Biochemist: The target is a bacterial HTH merR-type domain-containing protein: MALNKDKNLKLYFSISEVAQMFDVNESTLRFWEKEFDQIRPRKTGKGTRSYRQEDIDAIRLVYHLVKERGMTLAGARQKLKENPETTIRHEEIVNRLKQIKEELLAMKEAFEALEASK

The starting nanobody, numbered sequentially like the target, is: QVQLVETGGGSVQAGDSLTLSCAASERSFISMDVGWYRQVPGKEREPVAALWNVNDYTNYADSVEGRFTISRDNAKNTMYLRMSSLKPEDTAVYYCAAREWYLSGESPRYWGQGTQVTVSS

Co-folded model of the target and the binder:
């Protein structure tokens, strides 16, 4: 009886589905494929692209560095080339700081609301 | 570490609705991909729904598309699976699962204990 297998809700994604997921043009995805070795979708016999979970994860990291962090493509390539685990640890720290910031802002807003009601 | 606790399971009749909840402790769901899986005894655990930590993109297994909705409430650190138009085929143990969005290639890192959903005809 097979248990604990690696499974995704969808084993393969089309380029249009990935473009919708990230809210980018398909041309952007094709460009990133050329610029980043980590993005290697399989091309079918008809030449259409098929993205696996691994490709989605690579695209998401590129998206984060370029779109959210504002890095140049060259900067993002260098960042990923140096040490993928270091990049992952850095993003974990950044996300934890964002969580703390959100909590502090919520506390500030609650305090201001209390003071205004006096 | 993150502990996940499912609630909301139970027995219902075909056509009914049921909402499952998954609460997380220690860490927020805000930086995670989250999802629901189900398992019928004697069969492999299968994915049901996912909510990705990118534009809140969601996707569903074909068998539940249009009937199930995954969502989350970050303020309560809880995710939900709203199940409507339930069928006897939806009878299973349902598990919530999560992973940090930036960890690639892994099966979900965190799992709940499971909650039973039984749908009678």
């Amino acid at each position: 009886m097979a248990l604990n297998k690696d499974k995704n809700l969808k084993l393969y994604f089309s380029i249009s589905e990935v473009a919708q997921m990230f809210d980018v043009n398909e041309s952007t995805l094709r460009f990133w494929e050329k610029e980043f070795d980590q993005i290697r979708p399989r091309k079918t016999g008809k030449g259409t692209r098929s993205y696996r979970q691994e490709d989605i994860d690579a695209i998401r990291l590129v998206y984060h560095l370029v779109k959210e962090r504002g890095m140049t493509l060259a900067g993002a390539r260098q960042k990923l080339k140096e040490n993928p685990e270091t990049t992952i640890r850095h993003e974990e720290i950044v996300n934890r700081l964002k969580q703390i910031k959100e909590e502090l802002l919520a506390m500030k807003e609650a305090f201001e609301a209390l003071e205004a009601s006096k | 570490q993150v502990q996940l606790v499912e609630t909301g399971g139970g027995s219902v009749q075909a056509g009914d609705s049921l909402t499952l909840s998954c609460a997380a402790s220690e860490r927020s769901f805000i930086s995670m991909d989250v999802g629901w899986y189900r398992q019928v005894p004697g069969k492999e655990r299968e994915p049901v729904a996912a909510l990705w930590n990118v534009n809140d993109y969601t996707n569903y297994a074909d068998s539940v598309e249009g009937r199930f909705t995954i969502s989350r409430d970050n303020a309560k650190n809880t995710m939900y699976l709203r199940m409507s138009s339930l069928k006897p085929e939806d009878t299973a143990v349902y598990y919530c699962a999560a992973r940090e969005w930036y960890l690639s290639g892994e099966s979900p890192r965190y799992w709940g204990q499971g909650t039973q959903v039984t749908v009678s005809s």

Structural biologist: All structures and binding outcomes here are computed predictions, not measurements.

Biochemist: What happens when the first round changes the binder's tyrosine 57 to serine and tryptophan 101 to methionine?

Structural biologist: Predicted affinity decreases sharply. Tyr57 in CDR2 originally rests on target Gln20 and Met21, and Trp101 in CDR3 on target Arg60, Leu61 and His64. The variant cannot be placed reliably, and losing either ring could be responsible.

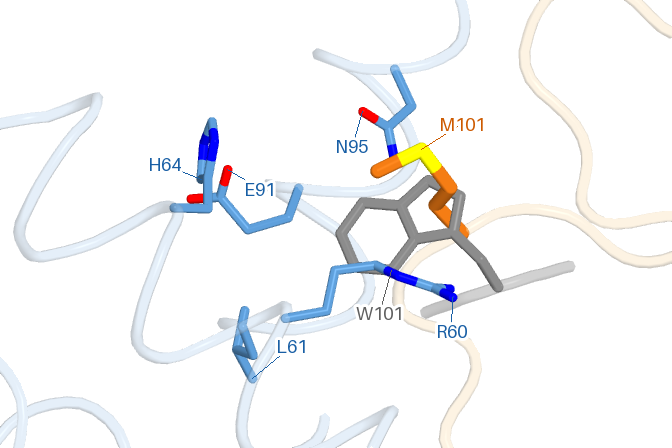
Tryptophan 101 to methionine near target Arg60, Leu61 and His64, with the old side chain gray, the new orange and the target blue. Each close-up shows one of several predicted models, with close polar atoms joined by dashes; some don't hold up in repeat predictions, and the text doesn't count them.

Biochemist: And serine 31 to leucine with serine 107 to arginine?

Structural biologist: Predicted binding is about unchanged, so neither is kept. Position 31 in CDR1 trades target Asn95 for Glu92, while 107 in CDR3 has no lasting partner either way. Binder Ser104 and Gly105 lose target Asp57.

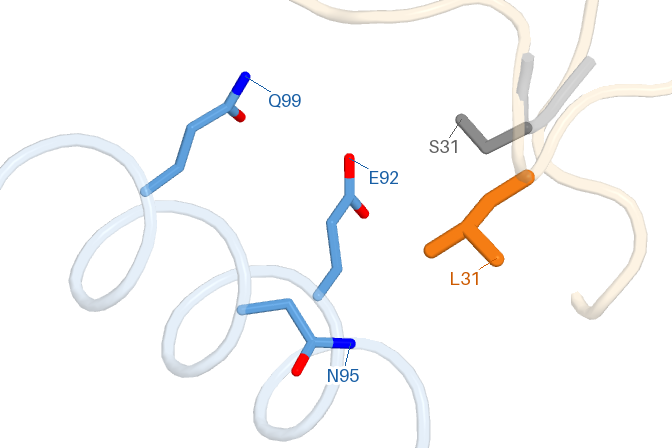
Serine 31 to leucine near target Glu92 and Asn95.

Biochemist: What about valine 54 to lysine and serine 107 to tyrosine?

Structural biologist: They are predicted to impair binding severely. Val54 in CDR2 sits against target Met21, Phe22 and Arg60. Lysine probably suits neither the hydrophobic patch nor the nearby positive charge, though no dependable structure emerges to check this.

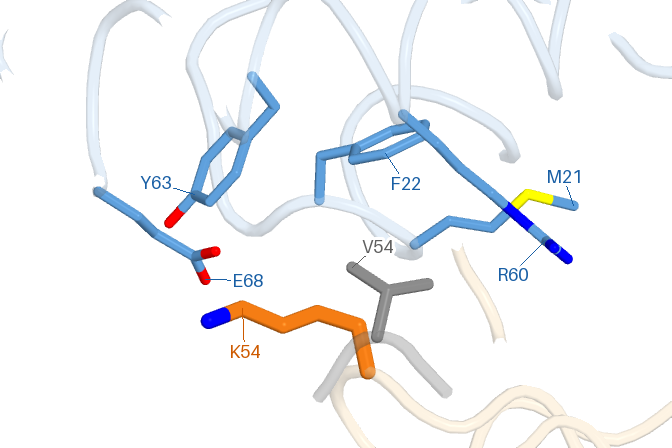
Valine 54 to lysine beside target Met21, Phe22 and Arg60.

Biochemist: Isoleucine 30 to tyrosine and tyrosine 102 to proline?

Structural biologist: Predicted affinity holds level, and the starting design stays. Either residue at 30 only grazes target Glu102. In CDR3, Pro102 keeps tyrosine's contacts with target Ile88 and Glu92 and adds Glu91, suggesting the aromatic ring is dispensable here.

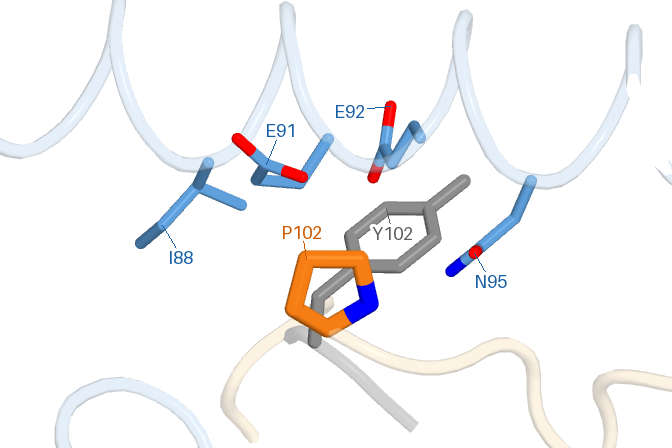
Tyrosine 102 to proline beside target Ile88, Glu91 and Glu92.

Biochemist: How do asparagine 55 to tryptophan and serine 107 to histidine fare?

Structural biologist: There is a large decrease in predicted affinity. Asn55 in CDR2 hydrogen-bonds to the backbone of target Met21, which a bulky indole may be unable to do. The variant's placement is uncertain.

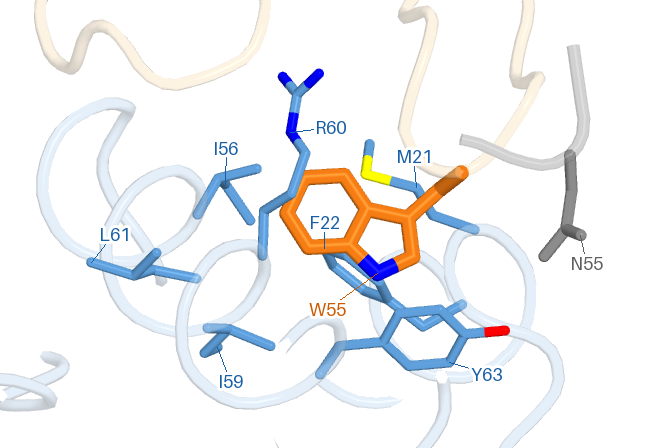
Asparagine 55 to tryptophan, overlaid on the earlier pose near target Met21 and Phe22.

Biochemist: And asparagine 55 to leucine with tyrosine 57 to serine?

Structural biologist: Predicted affinity again decreases steeply. No trustworthy complex results, but leucine's side chain cannot hydrogen-bond to target Met21, and serine is probably too small to cover Gln20 and Met21.

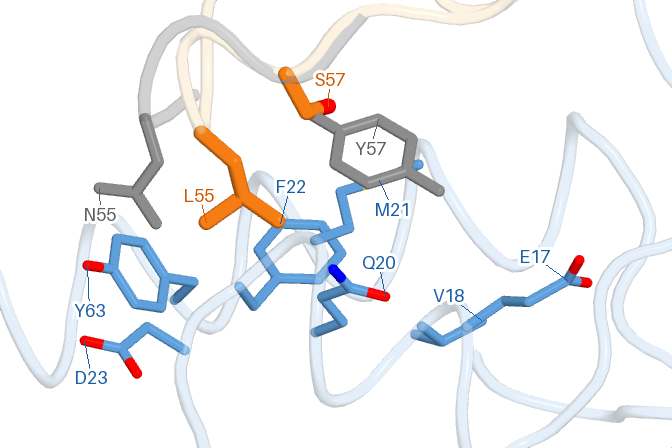
Asparagine 55 to leucine and tyrosine 57 to serine, overlaid on the earlier pose near target Gln20 and Met21.

Biochemist: Tyrosine 57 to aspartate and glycine 105 to glutamate?

Structural biologist: These are predicted to impair binding greatly. Tyrosine's ring goes, and an acid replaces CDR3's Gly105, whose backbone hydrogen-bonds to target Asp57. Repulsion is plausible, but the new arrangement is unresolved.

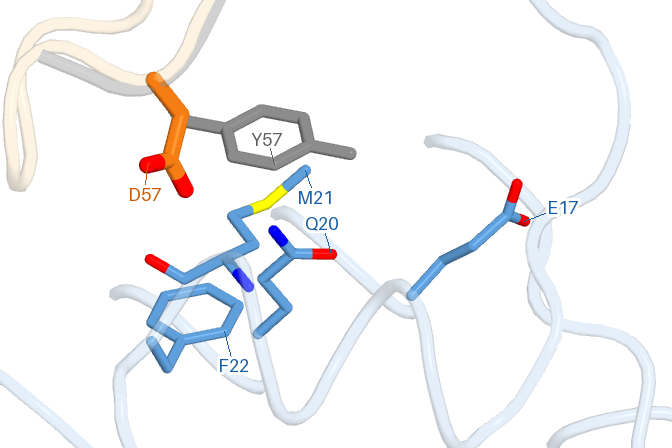
Tyrosine 57 to aspartate, overlaid on the earlier pose near target Glu17, Gln20 and Met21.

Biochemist: What comes of arginine 99 to tyrosine and serine 107 to glycine?

Structural biologist: Predicted affinity decreases, leaving the start as the best design so far. CDR3's Arg99 gives up its salt bridge to target Asp57, and the binder shifts. Tyr99 hydrogen-bonds to the backbone of target Leu9, and Gly107's backbone to target Asn8, apparently without compensating.

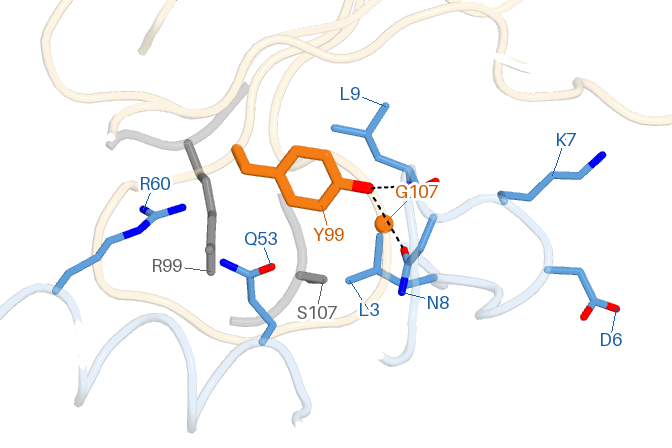
Arginine 99 to tyrosine and serine 107 to glycine near target Asn8 and Leu9.

Biochemist: And asparagine 53 to threonine with arginine 109 to phenylalanine?

Structural biologist: Predicted affinity increases, and both carry forward. Arg109 in CDR3 has no stable partner, whereas Phe109 lies along the target loop from Asp6 to Leu9. The binder shifts, and its framework Tyr37 engages that loop in place of Pro47. Position 53 in CDR2 only brushes target Arg60 either way, so the new ring is a plausible explanation, though neither substitution is tested alone.

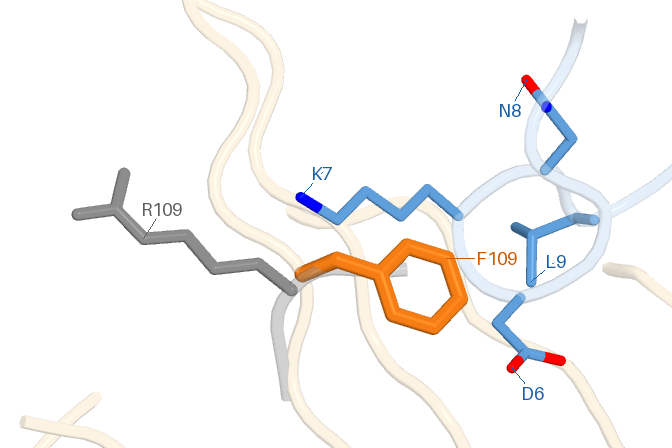
Arginine 109 to phenylalanine beside target Asp6 to Leu9, with the old binder overlaid on the new pose.

Biochemist: From there, asparagine 55 to serine and tyrosine 102 to proline?

Structural biologist: Predicted affinity decreases greatly. Ser55 still hydrogen-bonds to the target's Met21 backbone and adds Gln20, but the binder moves, and position 102 leaves target Glu92 for Asp57 and Arg60. Given proline's earlier tolerance, the cause may be serine, or proline in this new setting.

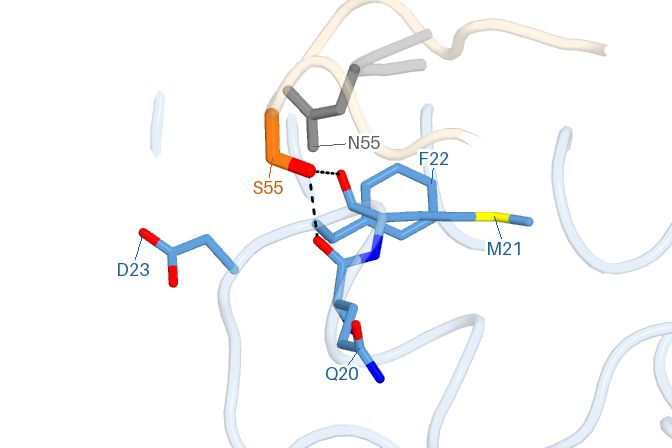
Asparagine 55 to serine beside target Gln20 and Met21.

Biochemist: What about valine 54 to isoleucine and tyrosine 57 to leucine?

Structural biologist: The pair is predicted to impair binding badly. Ile54 keeps target Phe22 and Arg60 but loses Met21, while Leu57 keeps Met21 but loses Gln20. Shape seems to matter here beyond hydrophobicity.

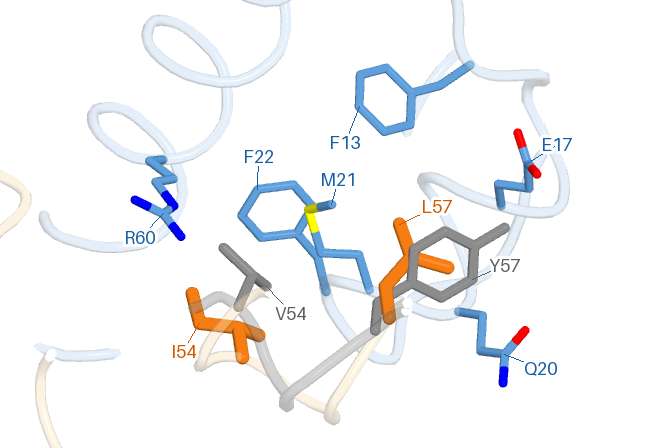
Valine 54 to isoleucine and tyrosine 57 to leucine near target Gln20, Met21 and Phe22.

Biochemist: Valine 54 to phenylalanine and leucine 103 to glutamine?

Structural biologist: Another large decrease in predicted affinity follows. Phe54 swaps target Arg60 for Tyr63. Leu103 in CDR3 nestles against target His64, Glu91 and Glu92, whereas Gln103 merely skims Ile88. Either extra bulk at 54 or lost packing at 103 could explain it.

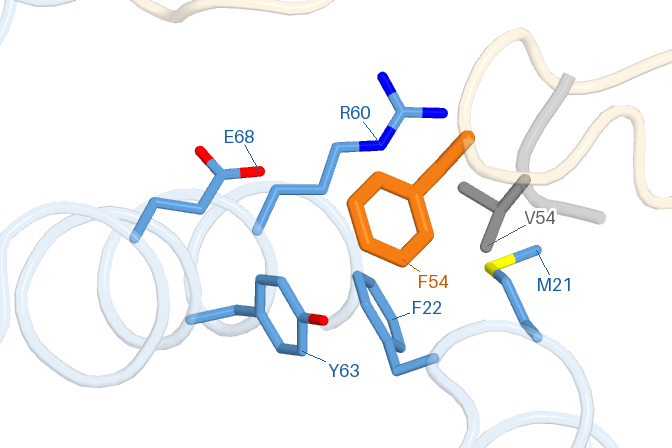
Valine 54 to phenylalanine near target Met21, Phe22 and Tyr63.

Biochemist: And tryptophan 52 to threonine with tyrosine 57 to valine?

Structural biologist: Predicted affinity decreases drastically. Trp52 in CDR2 spans target Leu9, Phe13, Met21 and Gln53, while Tyr57 covers Gln20 and Met21. Small branched residues probably cannot fill that space, and the variant finds no convincing position.

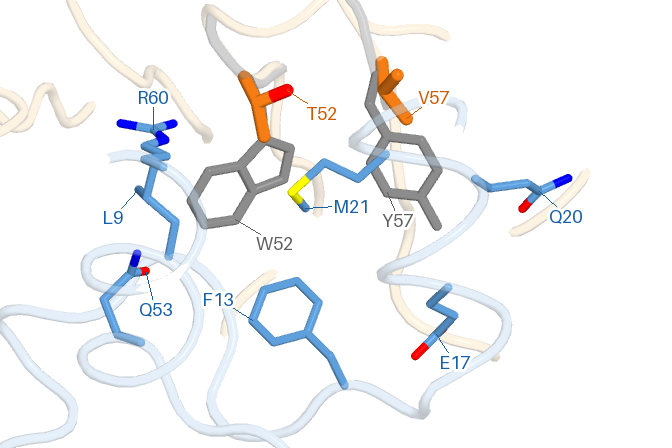
Tryptophan 52 to threonine and tyrosine 57 to valine, overlaid on the earlier pose near target Phe13 and Met21.

Biochemist: What does alanine 50 to tryptophan do?

Structural biologist: It is predicted to improve binding, and is kept. Ala50 in CDR2 scarcely reaches target Leu9, while Trp50 offers a broad nonpolar face to Leu11. The binder's framework loses bonds to target Lys5 and Asn8 but gathers around Lys10, with a salt bridge from Glu44, a backbone hydrogen bond from Arg45 and packing from Pro47.

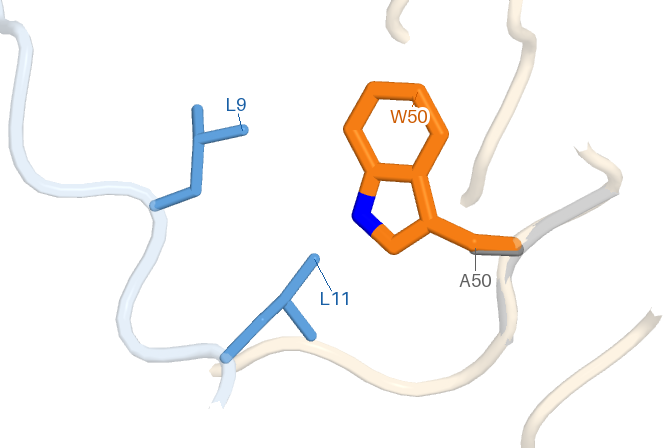
Alanine 50 to tryptophan near target Leu9 and Leu11, with the old binder overlaid on the new pose.

Biochemist: Serine 28 to proline and leucine 103 to phenylalanine?

Structural biologist: Predicted affinity increases, so both join the best design so far. Phe103 retains leucine's contacts with target Leu61, Glu91 and Glu92, adds Arg60, His64 and Asn95, and hydrogen-bonds to Glu92 through its backbone. The ring may fill this helical surface better, although binder Trp101 loses some packing. Pro28 touches target Glu103 as serine does, and might contribute by stiffening CDR1.

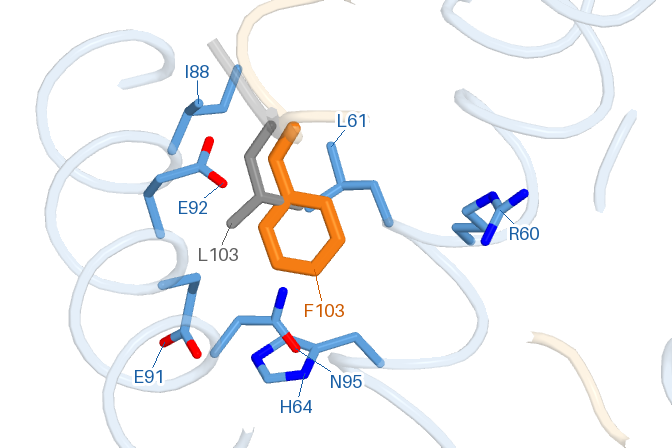
Leucine 103 to phenylalanine among target Arg60, Leu61, His64 and Glu92.

Biochemist: How about tyrosine 102 to serine and serine 104 to arginine?

Structural biologist: Predicted binding stays much the same, and neither is retained. Arg104 gains a salt bridge to target Glu85 and leans on Ile88 and Glu92. That may be offset at Glu92, which loses Tyr102's packing and backbone hydrogen bonds from binder positions 103 and 104.

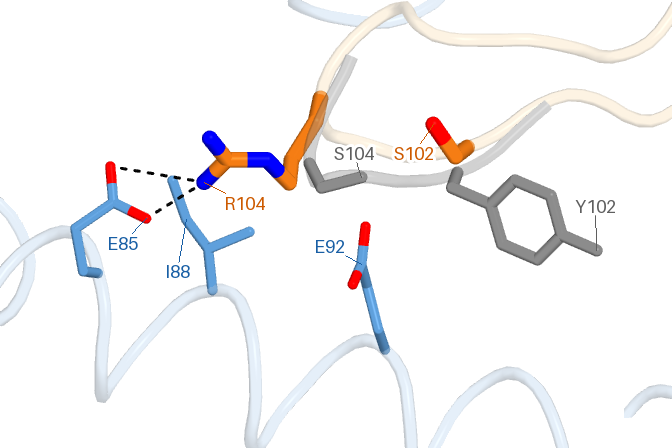
Serine 104 to arginine and tyrosine 102 to serine near target Glu85, Ile88 and Glu92.

Biochemist: And tryptophan 50 to alanine with serine 104 to arginine?

Structural biologist: Predicted affinity is essentially unchanged, so these are set aside. Position 50 returns from target Leu11 to Leu9, and the framework trades target Lys10 for Lys5 and Asn8. Arg104 keeps the backbone bond to target Glu92 and adds Ile88. These contacts may compensate for losing tryptophan, but the effects cannot be separated.

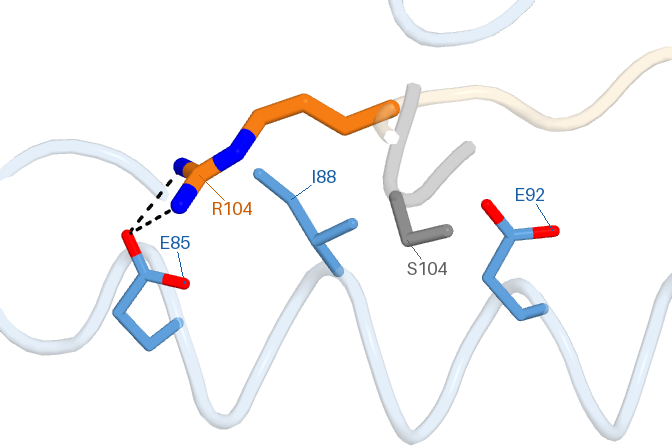
Serine 104 to arginine near target Glu85, Ile88 and Glu92.

Biochemist: Which design is best overall?

Structural biologist: The one carrying Pro28, Trp50, Thr53, Phe103 and Phe109, with predicted affinity far above the start: QVQLVETGGGSVQAGDSLTLSCAASERPFISMDVGWYRQVPGKEREPVAWLWTVNDYTNYADSVEGRFTISRDNAKNTMYLRMSSLKPEDTAVYYCAAREWYFSGESPFYWGQGTQVTVSS

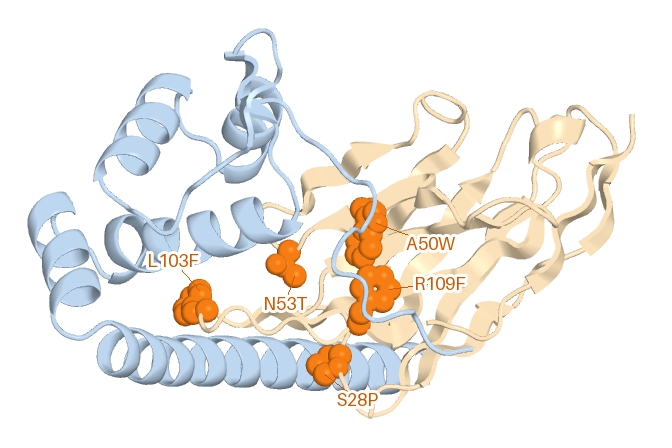
The final complex, with the target pale blue, the binder pale orange and substituted side chains as orange spheres.

Biochemist: What does this target want from a binder?

Structural biologist: Around target Met21, the predictions favor aromatic Trp52 and Tyr57, compact Val54 and hydrogen-bonding Asn55. Every round altering these is predicted to impair binding severely, though always with paired substitutions. They also favor a positive Arg99 facing target Asp57 and keeping Trp101 against target Arg60.

Predicted gains accompany new aromatics: Trp50 and Phe109 on the target's N-terminal loop, and Phe103 between target Leu61 and Glu92. Binder positions 30, 31 and 104 appear more forgiving. The predictions argue against shrinking the CDR2 aromatics, adding bulk or charge at 54, making 103 polar, or introducing an acid at 105.